Designing a minibinder for a Paramecium autophagy-related protein

The target is an autophagy-related protein from Paramecium, possibly a single domain of it. Its site consists of an exposed strand and the helices and loops around it.

Target sequence: MNSQALEATKTQSVKDYKAQHKLEDRKKRVQQYKEKYPEMTPMVVQKHPKAKIMSLTRPQFLVNQTVKFSEFKNQIRTKLQLSPQQTLFFYCGNNIISDDISLQELYNKYKDREDEFLYLNYSDCEVFGNQID

Starting binder, 81 residues: MEKEIEELLKLLSEKNRKAAKKLIKEVLKEFPNKPEKHKPKLDKKKGLLTIGDVIISVGPNTIIVSGEDGDPVVIQKFKTK

Predicted complex (target, then binder):
Amino acid sequence: MNSQALEATKTQSVKDYKAQHKLEDRKKRVQQYKEKYPEMTPMVVQKHPKAKIMSLTRPQFLVNQTVKFSEFKNQIRTKLQLSPQQTLFFYCGNNIISDDISLQELYNKYKDREDEFLYLNYSDCEVFGNQID
Amino acid sequence: MEKEIEELLKLLSEKNRKAAKKLIKEVLKEFPNKPEKHKPKLDKKKGLLTIGDVIISVGPNTIIVSGEDGDPVVIQKFKTK
Repeated sequence: MNSQALEATKTQSVKDYKAQHKLEDRKKRVQQYKEKYPEMTPMVVQKHPKAKIMSLTRPQFLVNQTVKFSEFKNQIRTKLQLSPQQTLFFYCGNNIISDDISLQELYNKYKDREDEFLYLNYSDCEVFGNQID
Repeated sequence: MEKEIEELLKLLSEKNRKAAKKLIKEVLKEFPNKPEKHKPKLDKKKGLLTIGDVIISVGPNTIIVSGEDGDPVVIQKFKTK
């Protein structure tokens, strides 16, 4: 697929989106997105802090709510230039996300209670679900 | 830029082109860049149109629009029926 709407960077340290943006600004942004694009899922997608995989430079996404998670995952895999043999895991908090869920279902289940973004972390390693910060 | 968008959208099924064109125009209004200052670059083989910092990618049933840093990446899926 092309040189892509998304860019990835090698070895870049990832700053948490919530640490970079005040709660009120995040709330405002989500409400603006919902007003303008009511059928889209507002998302923030970042590398797991401890993962040794490329970071995405543009972490905000608006994705049509009928897109299957597997389809979204393939877009991210392409941006990260992963081979078919490389595994990519996605997490909402400590919960690994299965490929067959729709983004609408995922959003309803895991949207952030305060700002209503859906926060996802990705990793090349499955064991992050039991780590303590 | 209008004609490059229409040419790009030929990669999308015909029934979805009007909706896709409307979405692209609406999203482009949200980006602060002045399209008239940037020459559009269309790559029909890759399904890609670049206008300054804005990148539009079209597949058979999807479009992806990305702008400058701080703008969201928009992914729209269209019906296949």

At the start, binder residues 73 to 77 run alongside the target's strand from Gln60 to Asn64, and the binder's second helix lies against target Lys36 and Tyr37. All structures and binding effects described here are computed, not measured. Each variant is made from, and compared with, the best design so far.

1. Q: What does V27F do in the binder's second helix?

A: The modelled interface is essentially unchanged, so valine stays. Both side chains only graze target Tyr37, and the larger ring finds no additional partner.

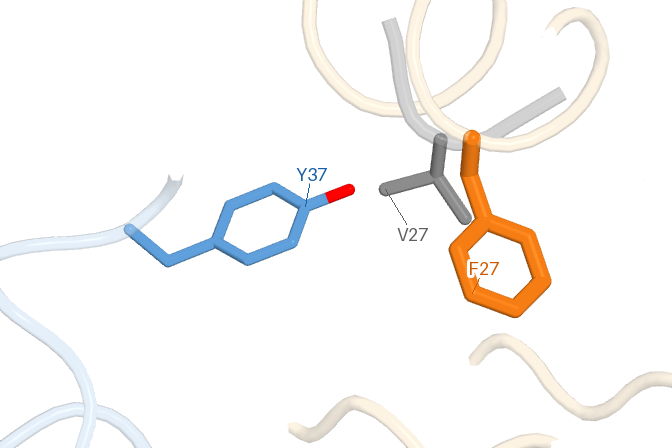
V27F beside target Tyr37, with the old side chain gray, the new one orange and the target blue. Throughout, dashed lines are the polar contacts of just the one model drawn; some don't hold up in repeat predictions, and the text doesn't count them.

2. Q: How does V73P fare in the binder's fifth strand?

A: It underperforms badly in silico. Binder Val73 packs against target Phe61 and forms backbone hydrogen bonds with target Gln60 and Leu62, whereas the variant cannot be placed reliably. Proline lacks a backbone NH, which probably disrupts the pairing of the strands.

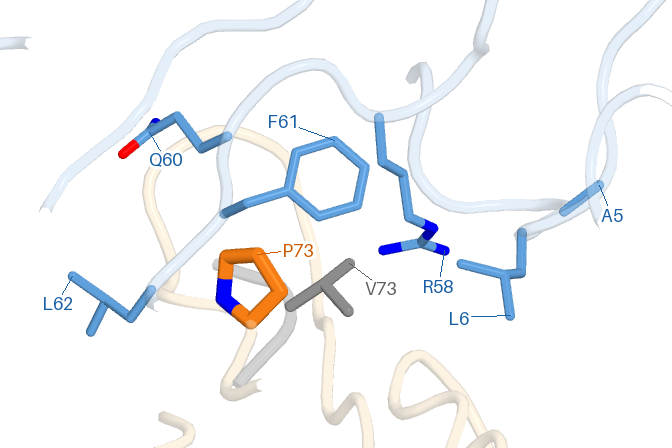
V73P near target Arg58, Gln60, Phe61 and Leu62.

3. Q: What follows from G70A, in the loop before that strand?

A: A weaker binder is expected. The backbone of binder Gly70 hydrogen-bonds to target Gln60, while alanine merely brushes target Arg29 and Gln60. The loop may need a bend that glycine adopts more easily.

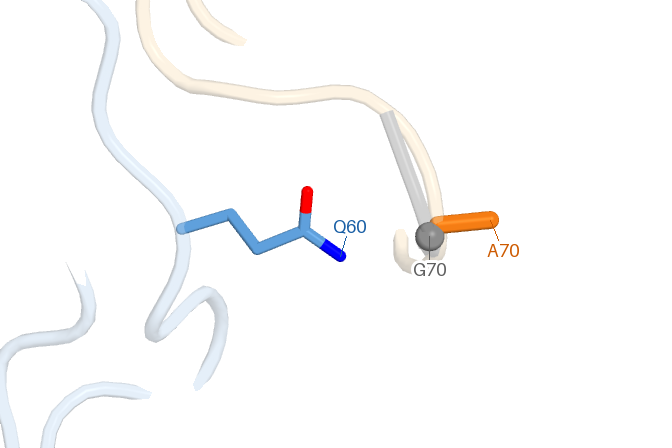
G70A beside target Gln60.

4. Q: What happens when E30D shortens an acidic side chain in the second helix?

A: The modelled interface improves, and E30D is carried forward. Aspartate keeps the salt bridge to target Lys36, now also packs against it, and adds a hydrogen bond to target Tyr37. Its shorter reach seems to suit this pair. Elsewhere, binder Val73 gains contact with target Arg58.

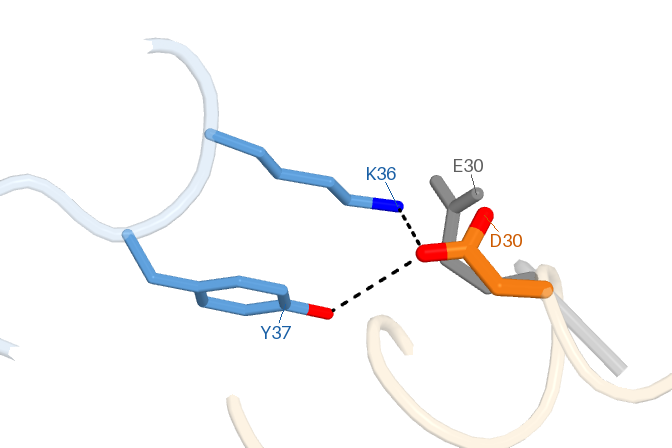
E30D with target Lys36 and Tyr37.

5. Q: How does P72V, just before the fifth strand, compare?

A: This variant underperforms in silico. Valine retains proline's packing against target Tyr33, Gln60 and Leu62 and also touches target Phe61, so the contacts do not explain the loss. Proline's rigid ring may help set the path into the strand.

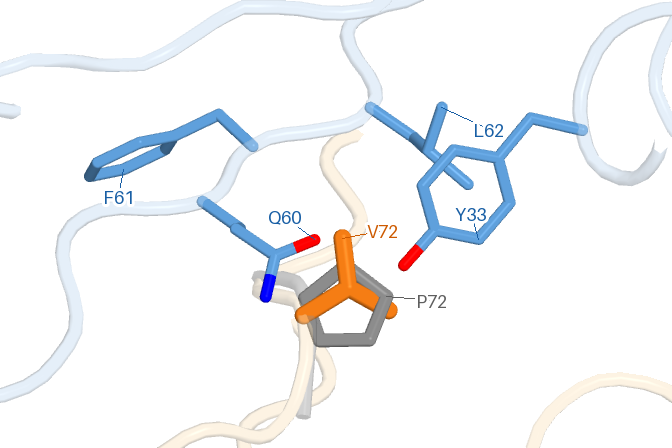
P72V among target Tyr33, Gln60, Phe61 and Leu62.

6. Q: What is the effect of D69T in the same loop?

A: The modelled interface deteriorates sharply. Binder Asp69 only skims target Thr57 and Arg58, and threonine skims just the latter. The cost may be indirect, since hydrogen bonds disappear between binder Asp30 and target Tyr37 and between binder Gly70 and target Gln60.

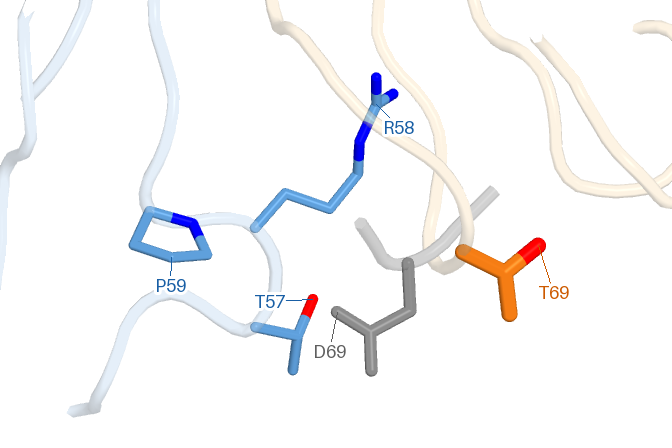
D69T near target Thr57, Arg58 and Pro59.

7. Q: What does I75A do to the fifth strand's fit?

A: The variant is expected to be a much weaker binder. Binder Ile75 packs against target Val63 and Phe72 while its backbone pairs with target Leu62 and Asn64. With alanine, no dependable arrangement emerges, suggesting that the pairing needs a substantial hydrophobic anchor.

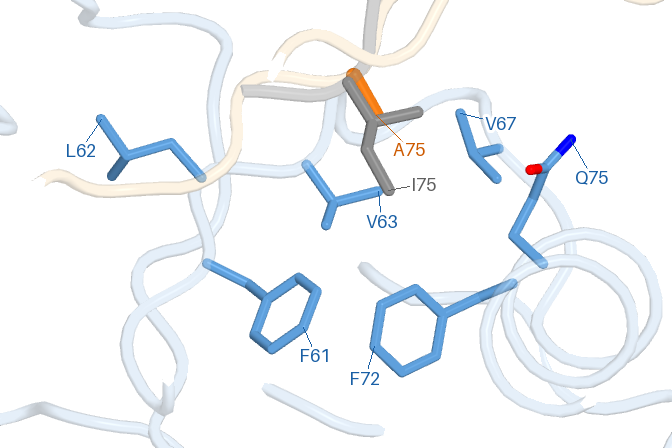
I75A with target Leu62, Val63, Val67 and Phe72.

8. Q: How does V73T, which swaps a methyl for a hydroxyl, fare?

A: It outperforms the best design so far in silico and takes its place. Threonine preserves the backbone bonds to target Gln60 and Leu62 and the contact with Phe61, but drops valine's packing against target Arg58 and Lys79. A polar, similarly branched residue may suit those charged neighbours, although no new hydrogen bond appears.

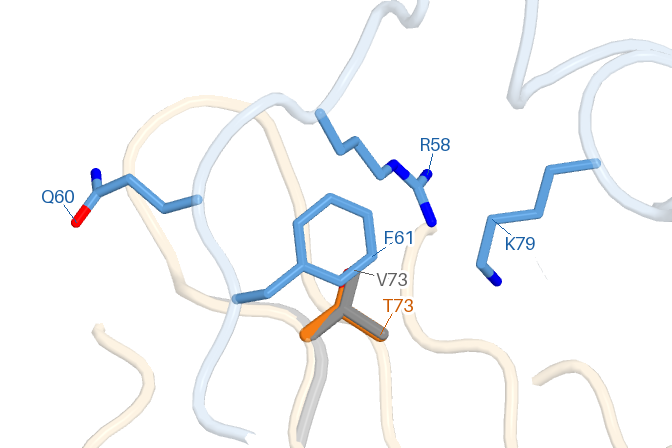
V73T among target Arg58, Gln60, Phe61 and Lys79.

9. Q: What comes of combining I55E, S66W and P72M?

A: The modelled interface deteriorates. In the third strand, binder residue 55 trades packing against target Glu7 for a salt bridge to target Lys79. In the fourth, residue 66 trades its hydrogen bond to target Arg58 for packing against target Phe61 and Lys79. Binder Met72 loses proline's contacts with target Tyr33 and Phe61, and binder Gly70 loses its bond to target Gln60. No single change can be blamed.

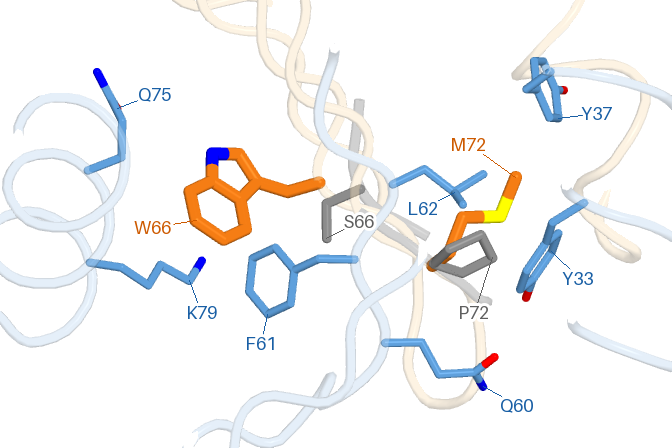
P72M and S66W with target Tyr33, Gln60, Phe61, Leu62 and Lys79.

10. Q: What does S66I do in the fourth strand?

A: A far weaker binder is predicted. Packing against target Arg58 replaces serine's hydrogen bond to it, and binder Leu23 gains contact with target Met40. In this sequence context, the new packing apparently does not repay the lost bond.

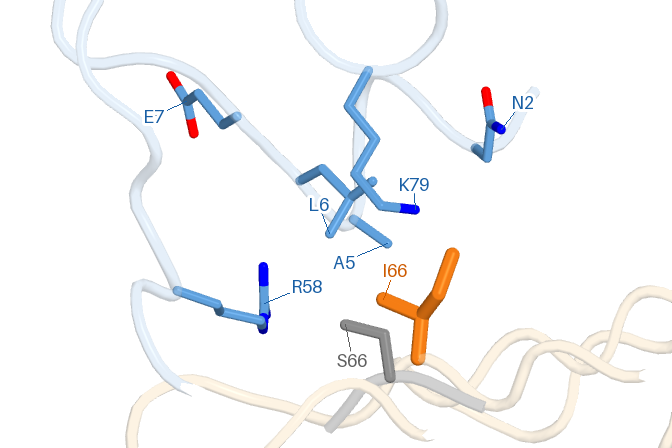
S66I near target Glu7, Arg58 and Lys79.

11. Q: What happens when E26K reverses a charge in the second helix?

A: The variant performs about equally in silico and is not kept. Binder Glu26 forms a salt bridge with target Lys36, while lysine bonds to that residue's backbone and rests against target Tyr37. Binder Leu23 also reaches target Met40. The gains and losses seem to cancel.

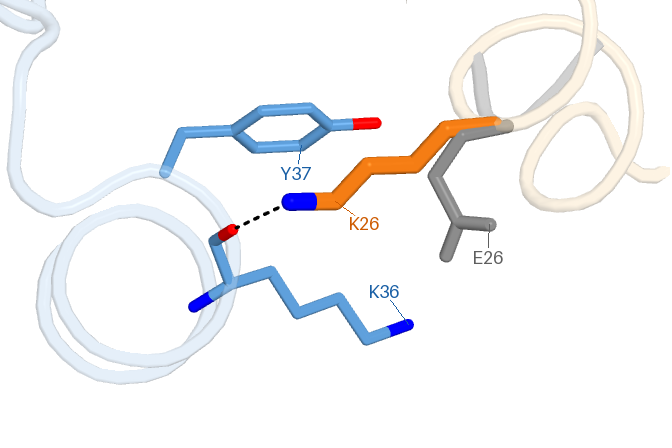
E26K beside target Lys36 and Tyr37.

12. Q: How does L48I in the second strand compare?

A: The modelled interface holds level, and leucine stays. It only grazes target Ser3, and isoleucine has no lasting contact, so little seems to be at stake.

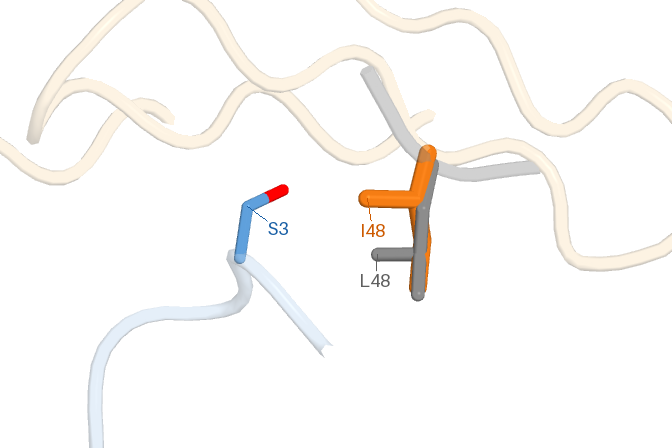
L48I near target Ser3.

13. Q: What results from K41I, K46F and V74M together?

A: They underperform heavily in silico. Binder residue 41 loses a faint contact with target Met1, which binder Phe46 now packs against. Binder Met74 keeps valine's contact with target Leu62 and reaches target Tyr37, while binder Val27 loses that tyrosine and binder Ile55 gains target Ser3. Crowding at the tyrosine is possible, but the changes are not tested separately.

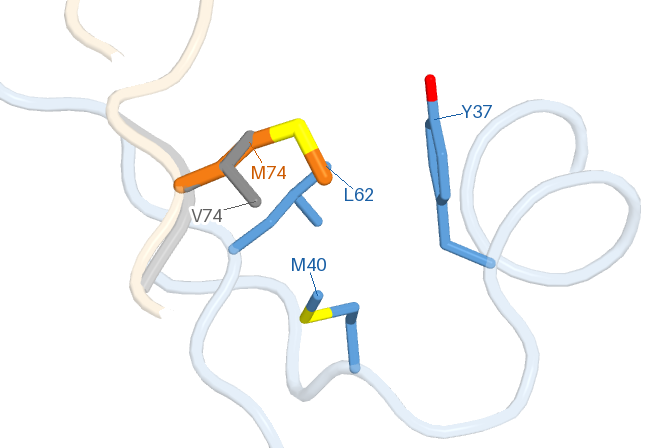
V74M with target Tyr37, Met40 and Leu62.

14. Q: What is the effect of V74N?

A: The variant is expected to bind much more weakly. Binder Val74 lies against target Leu62, but with asparagine the complex has no reliable predicted arrangement. A polar amide probably suits this hydrophobic contact poorly, and asparagine is less inclined to form strands.

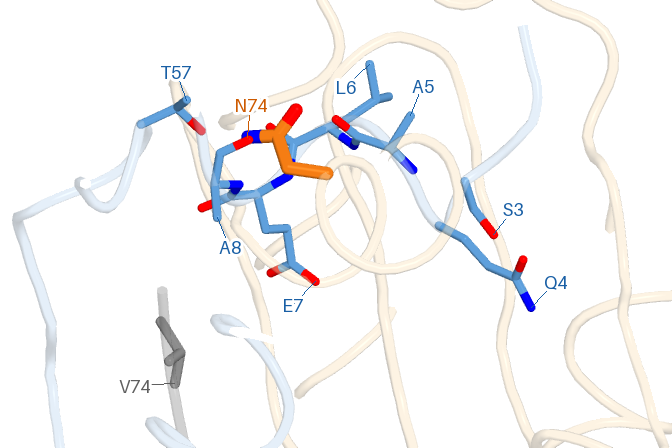
V74N laid onto the earlier design's pose, with target Ser3 to Ala8 and Thr57.

15. Q: How does the longer polar side chain of T73Q fare?

A: The modelled interface deteriorates greatly. Glutamine keeps threonine's contacts, packs against target Arg58, and adds hydrogen bonds to that residue's backbone and to target Lys79. These gains do not explain the result, though losing a compact, branched side chain may make the strand less stable.

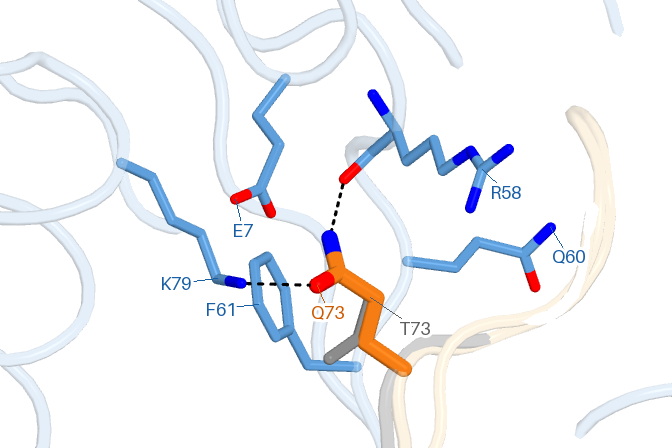
T73Q among target Arg58, Gln60, Phe61 and Lys79.

16. Q: What does G70L do in the loop?

A: It underperforms by a wide margin in silico. Leucine loses glycine's bond to target Gln60 and only brushes target Arg58. Binder Gly67 also loses its bond to that arginine, and binder Asp30 its packing against target Lys36. As with alanine, a side chain here seems to distort the loop.

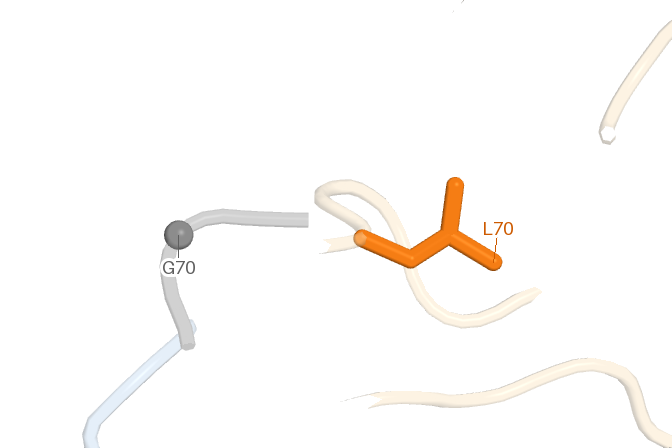
G70L with the old binder laid onto the new pose and no target residue close enough to draw.

17. Q: What follows from P40D, P72N and T73V together?

A: Much weaker binding is expected. Binder Pro40 has no steady partner, but binder Pro72 and Thr73 both engage target Gln60 to Leu62, and the variant cannot be positioned with confidence. Valine at 73 is compatible with the earlier complexes, so losing one or both prolines may contribute.

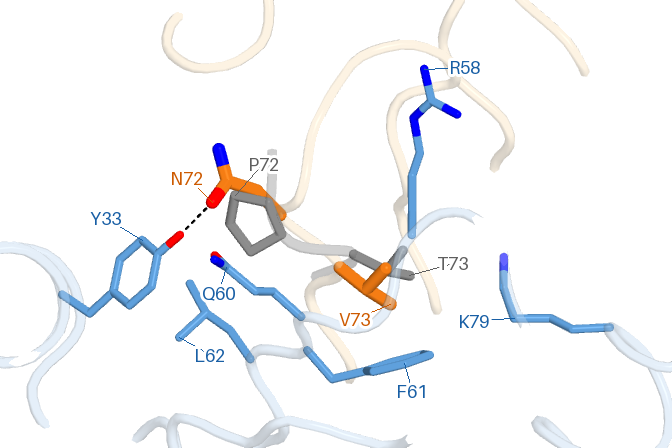
T73V and P72N with target Tyr33, Gln60, Phe61 and Leu62.

18. Q: How does the combination of K41L, I55F and I75L compare?

A: The modelled interface deteriorates markedly. Binder Leu75 keeps the backbone pairing and the contact with target Val63, but touches target Val67 instead of Phe72. Binder Phe55 leaves target Glu7 and only grazes Lys79, while binder Leu41 loses a faint contact with target Met1. An altered anchor shape is a plausible cause, though not an isolated one.

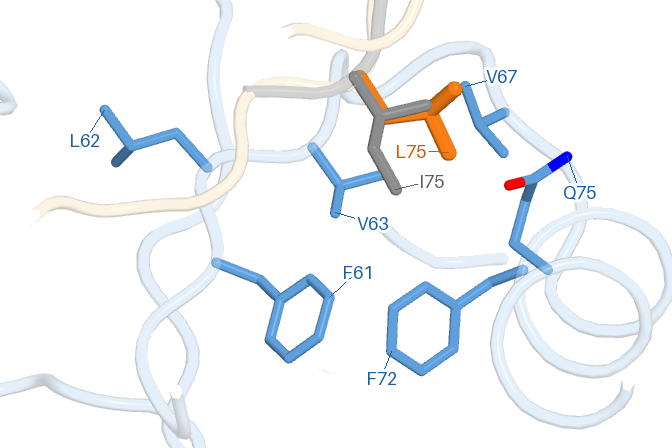
I75L with target Val63, Val67 and Phe72.

19. Q: What comes of E26K, S66I and D69P together?

A: The variant is expected to be a stronger binder, and all three changes are kept. Binder Lys26 replaces its predecessor's salt bridge with a bond to the backbone of target Lys36, packing against it and Tyr37. Binder Ile66 and Pro69 both pack against target Arg58, replacing a hydrogen bond and a faint contact. Binder Phe31 gains target Tyr33 and Tyr37, and binder Leu23 gains target Met40, while binder Asp30 loses its packing against target Lys36. Alone, E26K is neutral and S66I very harmful, so proline may reshape the loop to accommodate isoleucine, but D69P is never tested by itself.

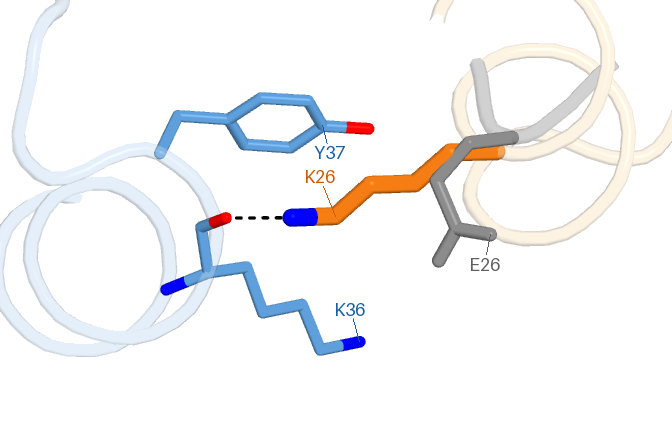
E26K with target Lys36 and Tyr37.

This last variant is the best overall. It carries E26K, E30D, S66I, D69P and V73T, has a confidently predicted interface, and far outperforms the starting design in silico.

Final sequence: MEKEIEELLKLLSEKNRKAAKKLIKKVLKDFPNKPEKHKPKLDKKKGLLTIGDVIISVGPNTIIVIGEPGDPTVIQKFKTK

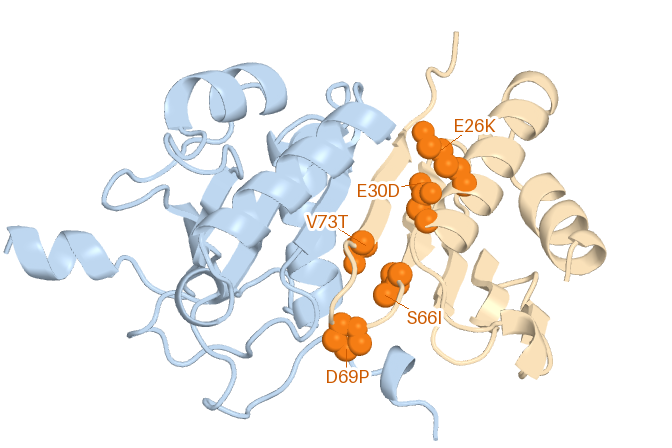
The final complex, with the target pale blue, the binder pale orange and side chains that differ from the start as orange spheres.

The predictions favor a binder strand paired with target Gln60 to Asn64 and carrying side chains that branch close to the backbone: threonine at 73, valine at 74 against target Leu62, and isoleucine at 75 against target Val63 and Phe72. Binder Gln76 and Lys77 continue the interface to target Asn64 and Glu71. In the preceding loop the predictions favor Gly70 and Pro72, and in the binder's helix a short acid at 30 facing target Lys36 and Tyr37. Binder Ile66 is favored only in the company of Pro69 and Lys26. The changes to avoid are a side chain at 70, threonine at 69, valine at 72, proline or glutamine at 73, asparagine at 74 and a shrunken anchor at 75.